# An antibody Fv against a polyketide cyclase/dehydrase

The binder covered a largely helical surface of a polyketide cyclase/dehydrase from Pseudomonadota, together with neighbouring loops and parts of several strands. All structures and binding effects here were model predictions, and experiments might show something different.

Target: MTEVSTSIEISASADKVWAIIGGFDNLPQWLNLIRTSTLEDGGRVRRLEAVGGALIVERLLSFDEAERRFSYSHLEAPDPVTDYVSEMRVSPLDEGRCTVVWACRFTPVSVSEAEAIAHFDGIYSVGLHALKALVEG

Starting Fv: VH: QVQLVQSGAEVKKPGASVKVSCKASGYTFKHYMFHWVRQAPGQGLEWMGRIIPEDGHPKYAPRLQDRVTMTRDTSTSTVYMELSSLRSEDTAVYYCARTDLWDVIRSMYWGQGTTVTVSS VL: DVVMTQSPLSLPVTLGQPASISCKSSQSQPFYLLSRLLNWFQQRPGQSPRRLIYEASKRDSGVPDRFSGSGSGTDFTLKISRVEAEDVGVYYCMQMYYFSSTFGQGTRLEIK

A model of the two together, with the target as the first chain:
Amino acid sequence: MTEVSTSIEISASADKVWAIIGGFDNLPQWLNLIRTSTLEDGGRVRRLEAVGGALIVERLLSFDEAERRFSYSHLEAPDPVTDYVSEMRVSPLDEGRCTVVWACRFTPVSVSEAEAIAHFDGIYSVGLHALKALVEG
Amino acid sequence: QVQLVQSGAEVKKPGASVKVSCKASGYTFKHYMFHWVRQAPGQGLEWMGRIIPEDGHPKYAPRLQDRVTMTRDTSTSTVYMELSSLRSEDTAVYYCARTDLWDVIRSMYWGQGTTVTVSS
Amino acid sequence: DVVMTQSPLSLPVTLGQPASISCKSSQSQPFYLLSRLLNWFQQRPGQSPRRLIYEASKRDSGVPDRFSGSGSGTDFTLKISRVEAEDVGVYYCMQMYYFSSTFGQGTRLEIK
């Protein structure tokens, strides 16, 4: 089981950041890789259209508003991995700063562990930096 | 209009180091990712690495990671590429290029290039 | 560890005639998302590269309609419907990952 964890500090309150990333269908607002998101199955599934037209379907596994975190898995994805589970969480550092963690675990399929790590770390790192730029303005 | 202005040409001896600068004009330097690309005479383009100026974390091409260092100075909106232990094969034009972190699709700008000549 | 292979490497063309340049990835990307981040660049003699096409098929600002891109997965094509004298130069495809990028070897377009 391979693990990836990426984090960033943002000069904004945890609540301000959570207002953006805590909506399960809100990816297109802050992650430009995702063009559209549509909720299904009572809001527990998100159907994503990525840049280039690829389809990703993800199921919400857990959601904790008080702790500002949620986790999800793949129902359908082009990524060469199985048993994918991901988590996002926002933790306050103080009233004007927070840490965002985006992490996952998975088993690579037909790709090396190093390539799979670089893949998710790349997406998470660029995505979190874009989020920081968006929030801090 | 956004511009990338690079430092002037350099002549170096083998074993030396070179540091090329790339100054960006614009209001939101932290909203971009900067790349360094080089081109040896008569050769194609080679990606060297990139840096996100917001926190200064670079990623380097594996072939160069032992010799390249990329840094930035947010107060002057400038990114730097330093290549050490120069060889004649490092003779090239060195370009900086900019992509938008938020929208890598819509804009990409290149600097004018910096010629580095390594001669023995 | 992706290699982008262009063909042809040298392309002499008569003015006004079409041109076509192929770019192939050595393997499927682990991310199908990134296969559509294929760019095409033009480098005129003595100039910095200029992006022509992004997302495999979208023209960058100010690029003439005679340039078009197509393809997906591992196979991509740049076409020029009618070559003009100003089109002389080297054309590169580039597969972009958010953490790294890879260029093709280039295709030198010349007027016969």

H: and L: mark the binder's heavy and light chains, each numbered sequentially; unprefixed residues belong to the target. Each step was made on the baseline, the best design up to that point.

## Contacts around Val126

Step 1 made H:Met33→Ile/H:Leu101→Tyr/L:Phe31→Met. The methionine had touched Val126, the leucine His129, and the phenylalanine Asp79 and His119. Predicted affinity decreased. H:Tyr101 added Ala130, but H:Ile33 had no steady partner and L:Met31 moved to Pro80, Val111 and Glu115. The lost packing may have outweighed the new.

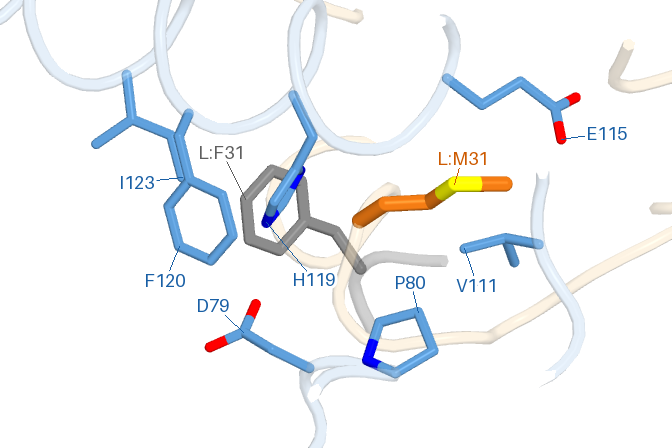
L:Phe31→Met near Asp79, Pro80 and His119, with the old side chain gray, the new one orange and target residues blue. Dashes in these pictures mark polar contacts in a single prediction; some don't hold up in repeat predictions, and the text doesn't count them.

Step 2 tried H:Met33→Asp/L:Leu34→Tyr/L:Tyr98→Asp, replacing residues that together covered Leu33 and Val126. The modelled interaction got much weaker, and no reliable pose emerged. Placing carboxylates on nonpolar surface was a plausible cause.

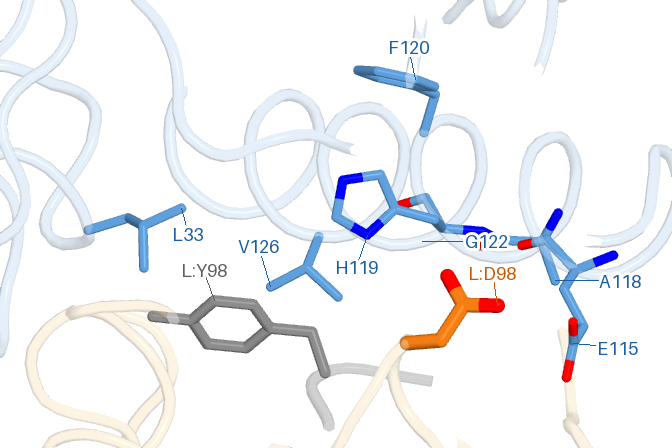
L:Tyr98→Asp laid onto the earlier pose, near Leu33, Gly122 and Val126.

## Around the CDR3 loops

Step 3 introduced H:His57→Asp/H:Trp102→Ser. The histidine had no lasting contact, while the tryptophan lay against Leu134 and made a backbone hydrogen bond to Asn32. The pair was predicted to strengthen binding and became the baseline. H:Ser102 only grazed Asn32, but H:Ile105 now reached Leu33. Removing bulk may have let the loop settle, although neither substitution was tested alone.

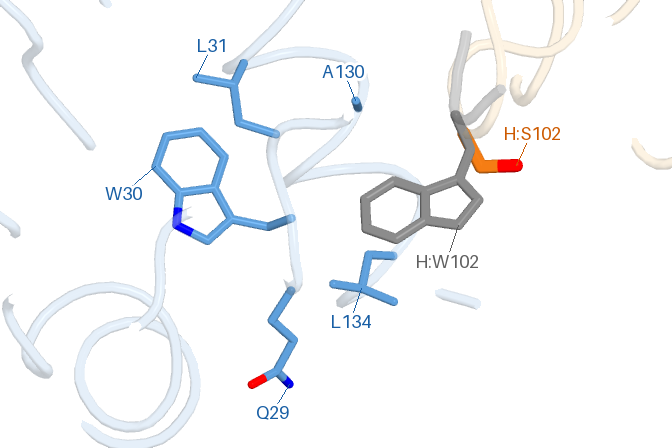
H:Trp102→Ser near Trp30, Leu31 and Leu134.

In step 4, L:Tyr98→Glu replaced a ring resting on Leu33, Gly122, Ile123 and Val126. This was predicted to weaken binding. Glutamate hardly engaged the patch, which probably offered nothing to repay the cost of stripping water from a charge.

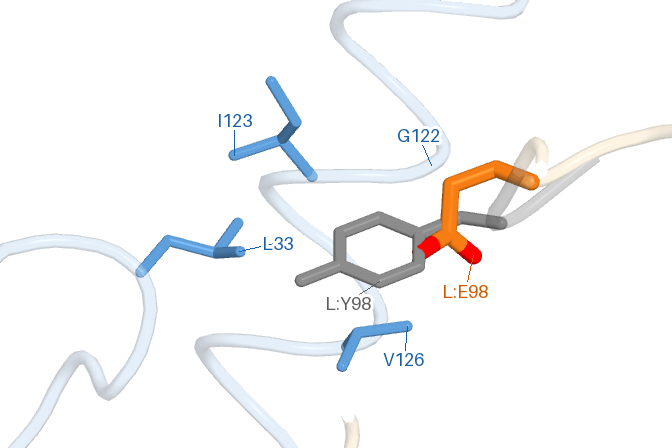
L:Tyr98→Glu beside Leu33, Gly122, Ile123 and Val126.

Step 5, L:Phe99→Asn, removed a ring lying on Ala118 and His119. Predicted affinity increased, and the substitution was kept. Asparagine formed a hydrogen bond with Asp121, suggesting that an amide donor suited this acidic spot well enough to offset some lost CDR-L1 packing.

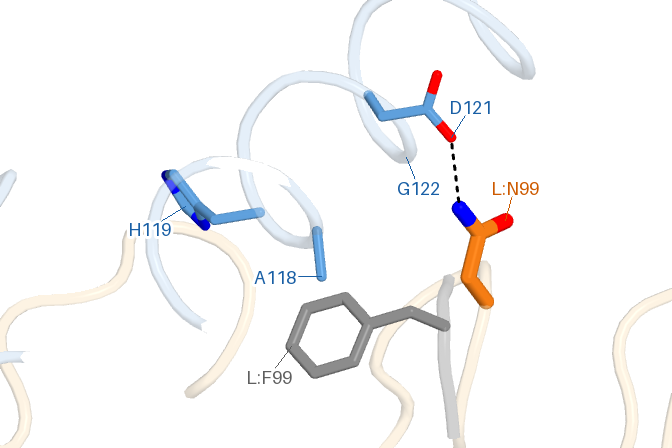
L:Phe99→Asn near Ala118, His119 and Asp121.

Step 6 made H:Arg106→Leu at a position with no regular target partner. The modelled interaction weakened. Leucine found no partner either, and other heavy-chain contacts with Asn32, Val126 and Gly137 disappeared, so the arginine may have supported the interface indirectly.

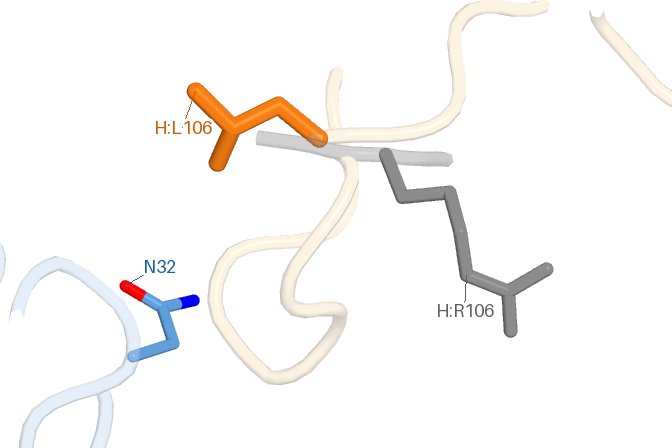
H:Arg106→Leu with Asn32.

Step 7 combined H:Arg50→Asp/H:Ile105→Val. The arginine had brushed Ser125, and the isoleucine had contacted Asn32, Leu33 and Val51. Predicted affinity fell sharply, and the binder could not be placed with confidence. The charge reversal, the shorter hydrophobic side chain or both could have been responsible.

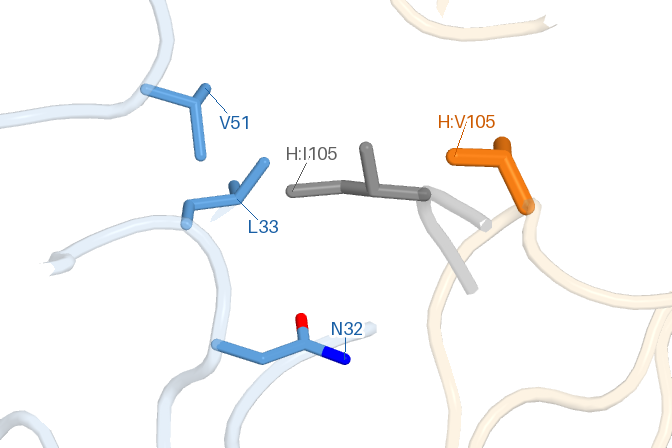
H:Ile105→Val near Asn32, Leu33 and Val51.

## CDR-L1 and the surface around Pro80 and Val51

Step 8 was L:Tyr32→Trp, where tyrosine had only skimmed Pro78. The modelled interaction got stronger, giving a new baseline. Tryptophan lay against Asp79, Pro80, Val81, Val111, Ala116, His119 and Phe120, and also touched and hydrogen-bonded to Glu115. The larger ring probably bridged loop and helix better, even though L:Phe31 gave up Pro80 and Val111.

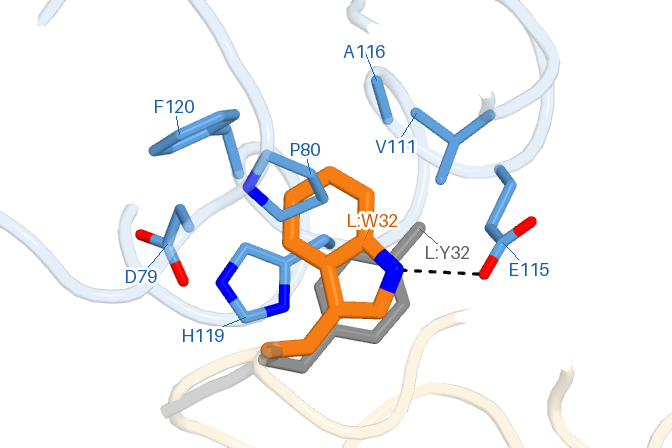
L:Tyr32→Trp among Pro80, Val111, Glu115 and His119.

Step 9 made H:Asp103→Tyr/L:Gln29→Ser/L:Arg36→Phe. The aspartate had grazed Asn32, and the glutamine had touched Ser110 and Val111. The arginine had covered Val51, Gly52 and Ala54, with a hydrogen bond to the Gly52 backbone. Together the substitutions were predicted to weaken binding. In a shifted pose, H:Tyr103 gained Gly122, Ile123 and Val126, but L:Ser29 scarcely reached the target and L:Phe36 lacked the hydrogen bond. Those losses, and a broken salt bridge between H:Lys30 and Glu136, may have cancelled the gain.

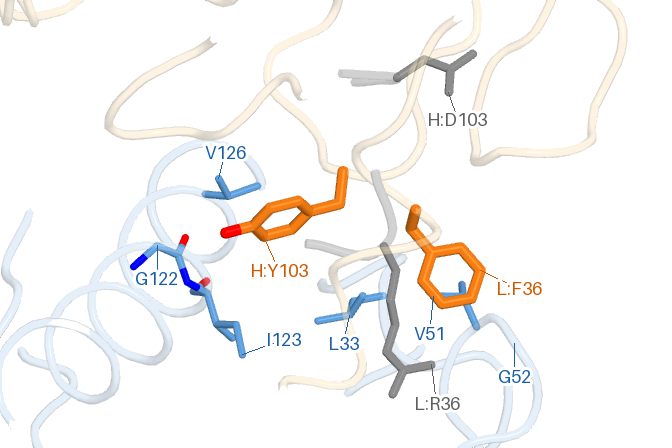
L:Arg36→Phe and H:Asp103→Tyr near Val51, Gly52 and Ile123, with the old binder laid onto the new pose.

Step 10 tried H:Asp103→Glu/L:Glu55→Asp/L:Tyr98→Trp. H:Asp103 had lightly touched Asn32, and L:Tyr98 had covered the patch around Ile123. L:Glu55 had formed a salt bridge with Arg35, touched Val51 and hydrogen-bonded to the Gly52 backbone. A large decrease in predicted affinity followed. The pose moved: H:Glu103 met Leu33, L:Trp98 retained only Val126, and L:Asp55, perhaps too short, lost its partners.

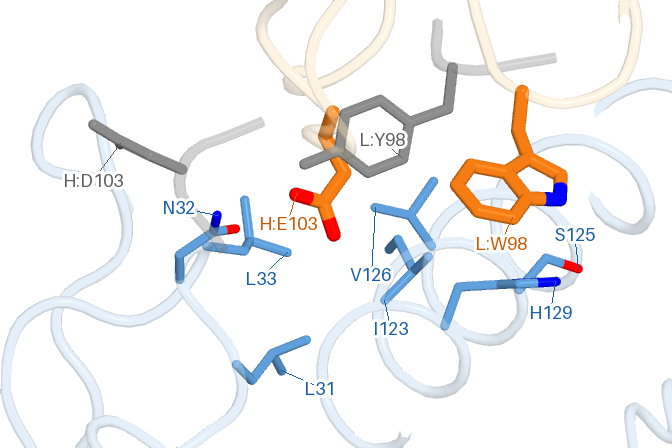
L:Tyr98→Trp and H:Asp103→Glu near Asn32, Leu33 and Val126.

## The His129 helix and the light-chain contacts

Step 11 introduced H:Glu54→Val/L:Arg36→Ala/L:Tyr98→Pro. The glutamate had paired with Lys132 but sat near the like-charged Glu136. The arginine had held Val51, Gly52 and Ala54, and the tyrosine Leu33, Gly122, Ile123 and Val126. Predicted affinity rose, and all three were carried forward. With the pose shifted, H:Val54 lay against His129, Lys132 and Ala133, L:Ala36 kept Val51, and L:Pro98 kept Gly122 and Val126. Trading charge repulsion for nonpolar packing may have helped, but the contributions could not be separated.

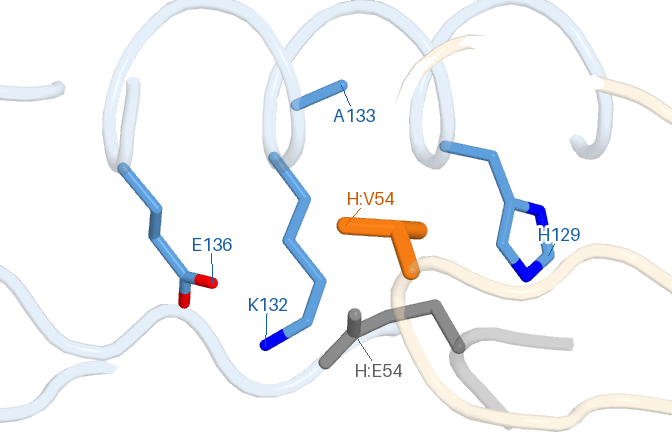
H:Glu54→Val beside His129, Lys132, Ala133 and Glu136.

Step 12 made H:Ile52→Leu/L:Glu55→Asp/L:Tyr97→Arg. The isoleucine had touched His129, the glutamate Arg35, Val51 and Gly52, and the tyrosine Ala118. The modelled interaction got weaker. H:Leu52 kept His129, while neither light-chain replacement held a steady contact. Aspartate again seemed to lack the reach for Arg35, though it was never tested alone.

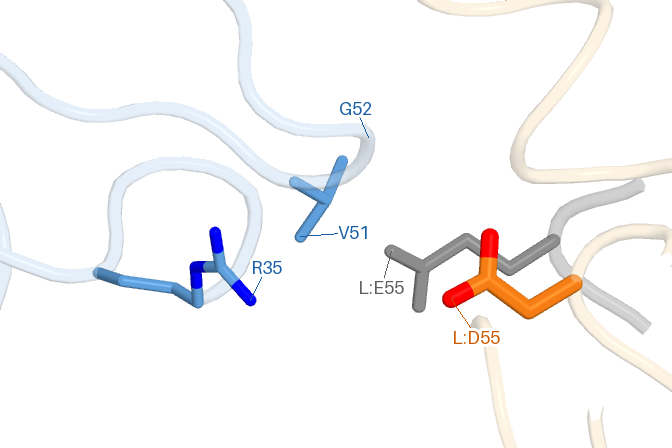
L:Glu55→Asp near Arg35, Val51 and Gly52.

Step 13 combined H:His31→Leu/H:Asp55→Ser/L:Pro30→Leu. The histidine had hydrogen-bonded to the Ala133 backbone, the aspartate had bonded to His129 and touched Lys132, and the proline had skimmed Pro78 to Pro80. This set was predicted to weaken binding greatly. H:Leu31 touched Ala133 without the hydrogen bond, H:Ser55 kept only His129, and L:Leu30 met Pro80. Neighbouring CDR-L1 residues lost Leu33, Ser110 and Glu115, so the proline may have been shaping that loop.

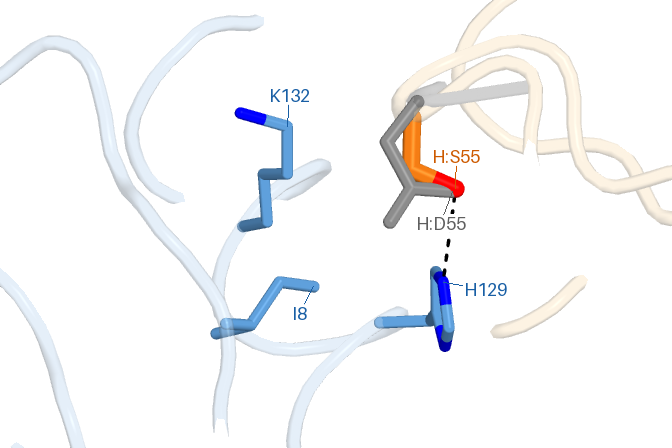
H:Asp55→Ser near Ile8, His129 and Lys132.

Step 14 tried H:Arg50→Pro/L:Phe31→Val/L:Leu33→Phe. The arginine had just reached Ser125, the phenylalanine had spanned a surface including Pro80, Val111 and His119, and the leucine had touched the target's Leu33, His119 and Ile123. Predicted affinity dropped steeply. L:Phe33 added Val51, but H:Pro50 had no steady partner, L:Val31 made only faint contact, and L:Trp32 lost Leu33 and Ile34. Reduced aromatic packing was one likely cause, and strain from proline another possibility.

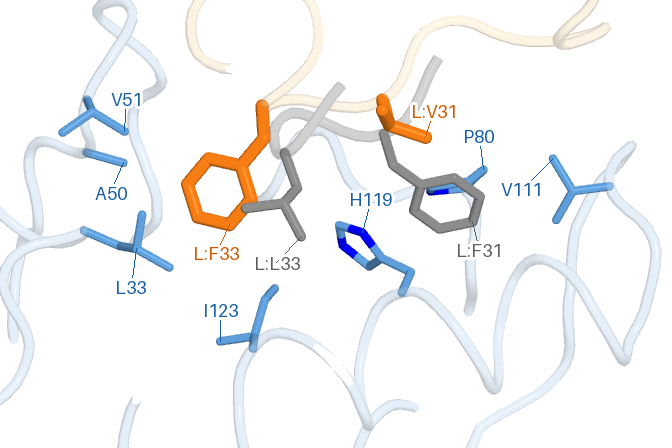
L:Phe31→Val and L:Leu33→Phe near Val51, Pro80, His119 and Ile123.

## The whole interface

The design from step 11 was the best overall, with far stronger predicted binding than the start. It carried H:Glu54→Val/H:His57→Asp/H:Trp102→Ser and L:Tyr32→Trp/L:Arg36→Ala/L:Tyr98→Pro/L:Phe99→Asn.

Final Fv: VH: QVQLVQSGAEVKKPGASVKVSCKASGYTFKHYMFHWVRQAPGQGLEWMGRIIPVDGDPKYAPRLQDRVTMTRDTSTSTVYMELSSLRSEDTAVYYCARTDLSDVIRSMYWGQGTTVTVSS VL: DVVMTQSPLSLPVTLGQPASISCKSSQSQPFWLLSALLNWFQQRPGQSPRRLIYEASKRDSGVPDRFSGSGSGTDFTLKISRVEAEDVGVYYCMQMYPNSSTFGQGTRLEIK

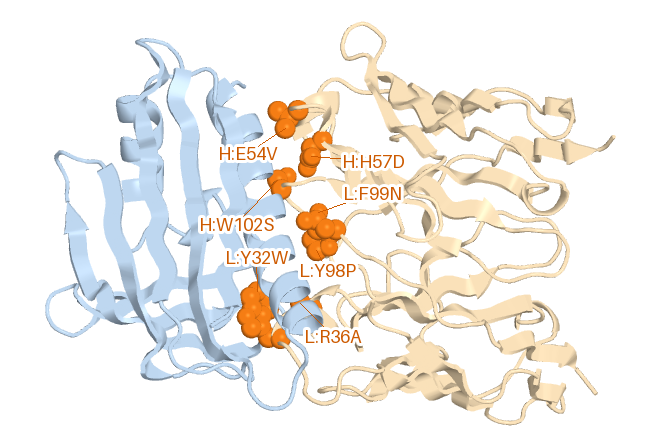
The final complex, with the target pale blue, the binder pale orange and the substituted side chains as orange spheres.

The predictions favored large aromatics at L:31 and L:32. In the final pose, phenylalanine covered Pro80, Val111 and His119, while tryptophan had moved to a hydrophobic patch including Leu33, Ile34, Ile56 and Ile123 and hydrogen-bonded to Asp79. Smaller nonpolar residues lined the rest: H:Val104 and H:Ile105 at Leu33, L:Pro98 at Val126, and H:Ile52, H:Val54 and H:Leu101 at His129. The favored polar contacts were L:Asn99 with Asp121, L:Glu55 with Arg35, H:Asp55 with His129, and H:His31 with the Ala133 backbone.

Single substitutions argued against glutamate at L:98 and against leucine in place of H:Arg106. Less certainly, because they came in combinations, the predictions also favored a small residue at H:102 and disfavored shortening L:Glu55 or replacing H:Arg50, L:Pro30 or L:Phe31.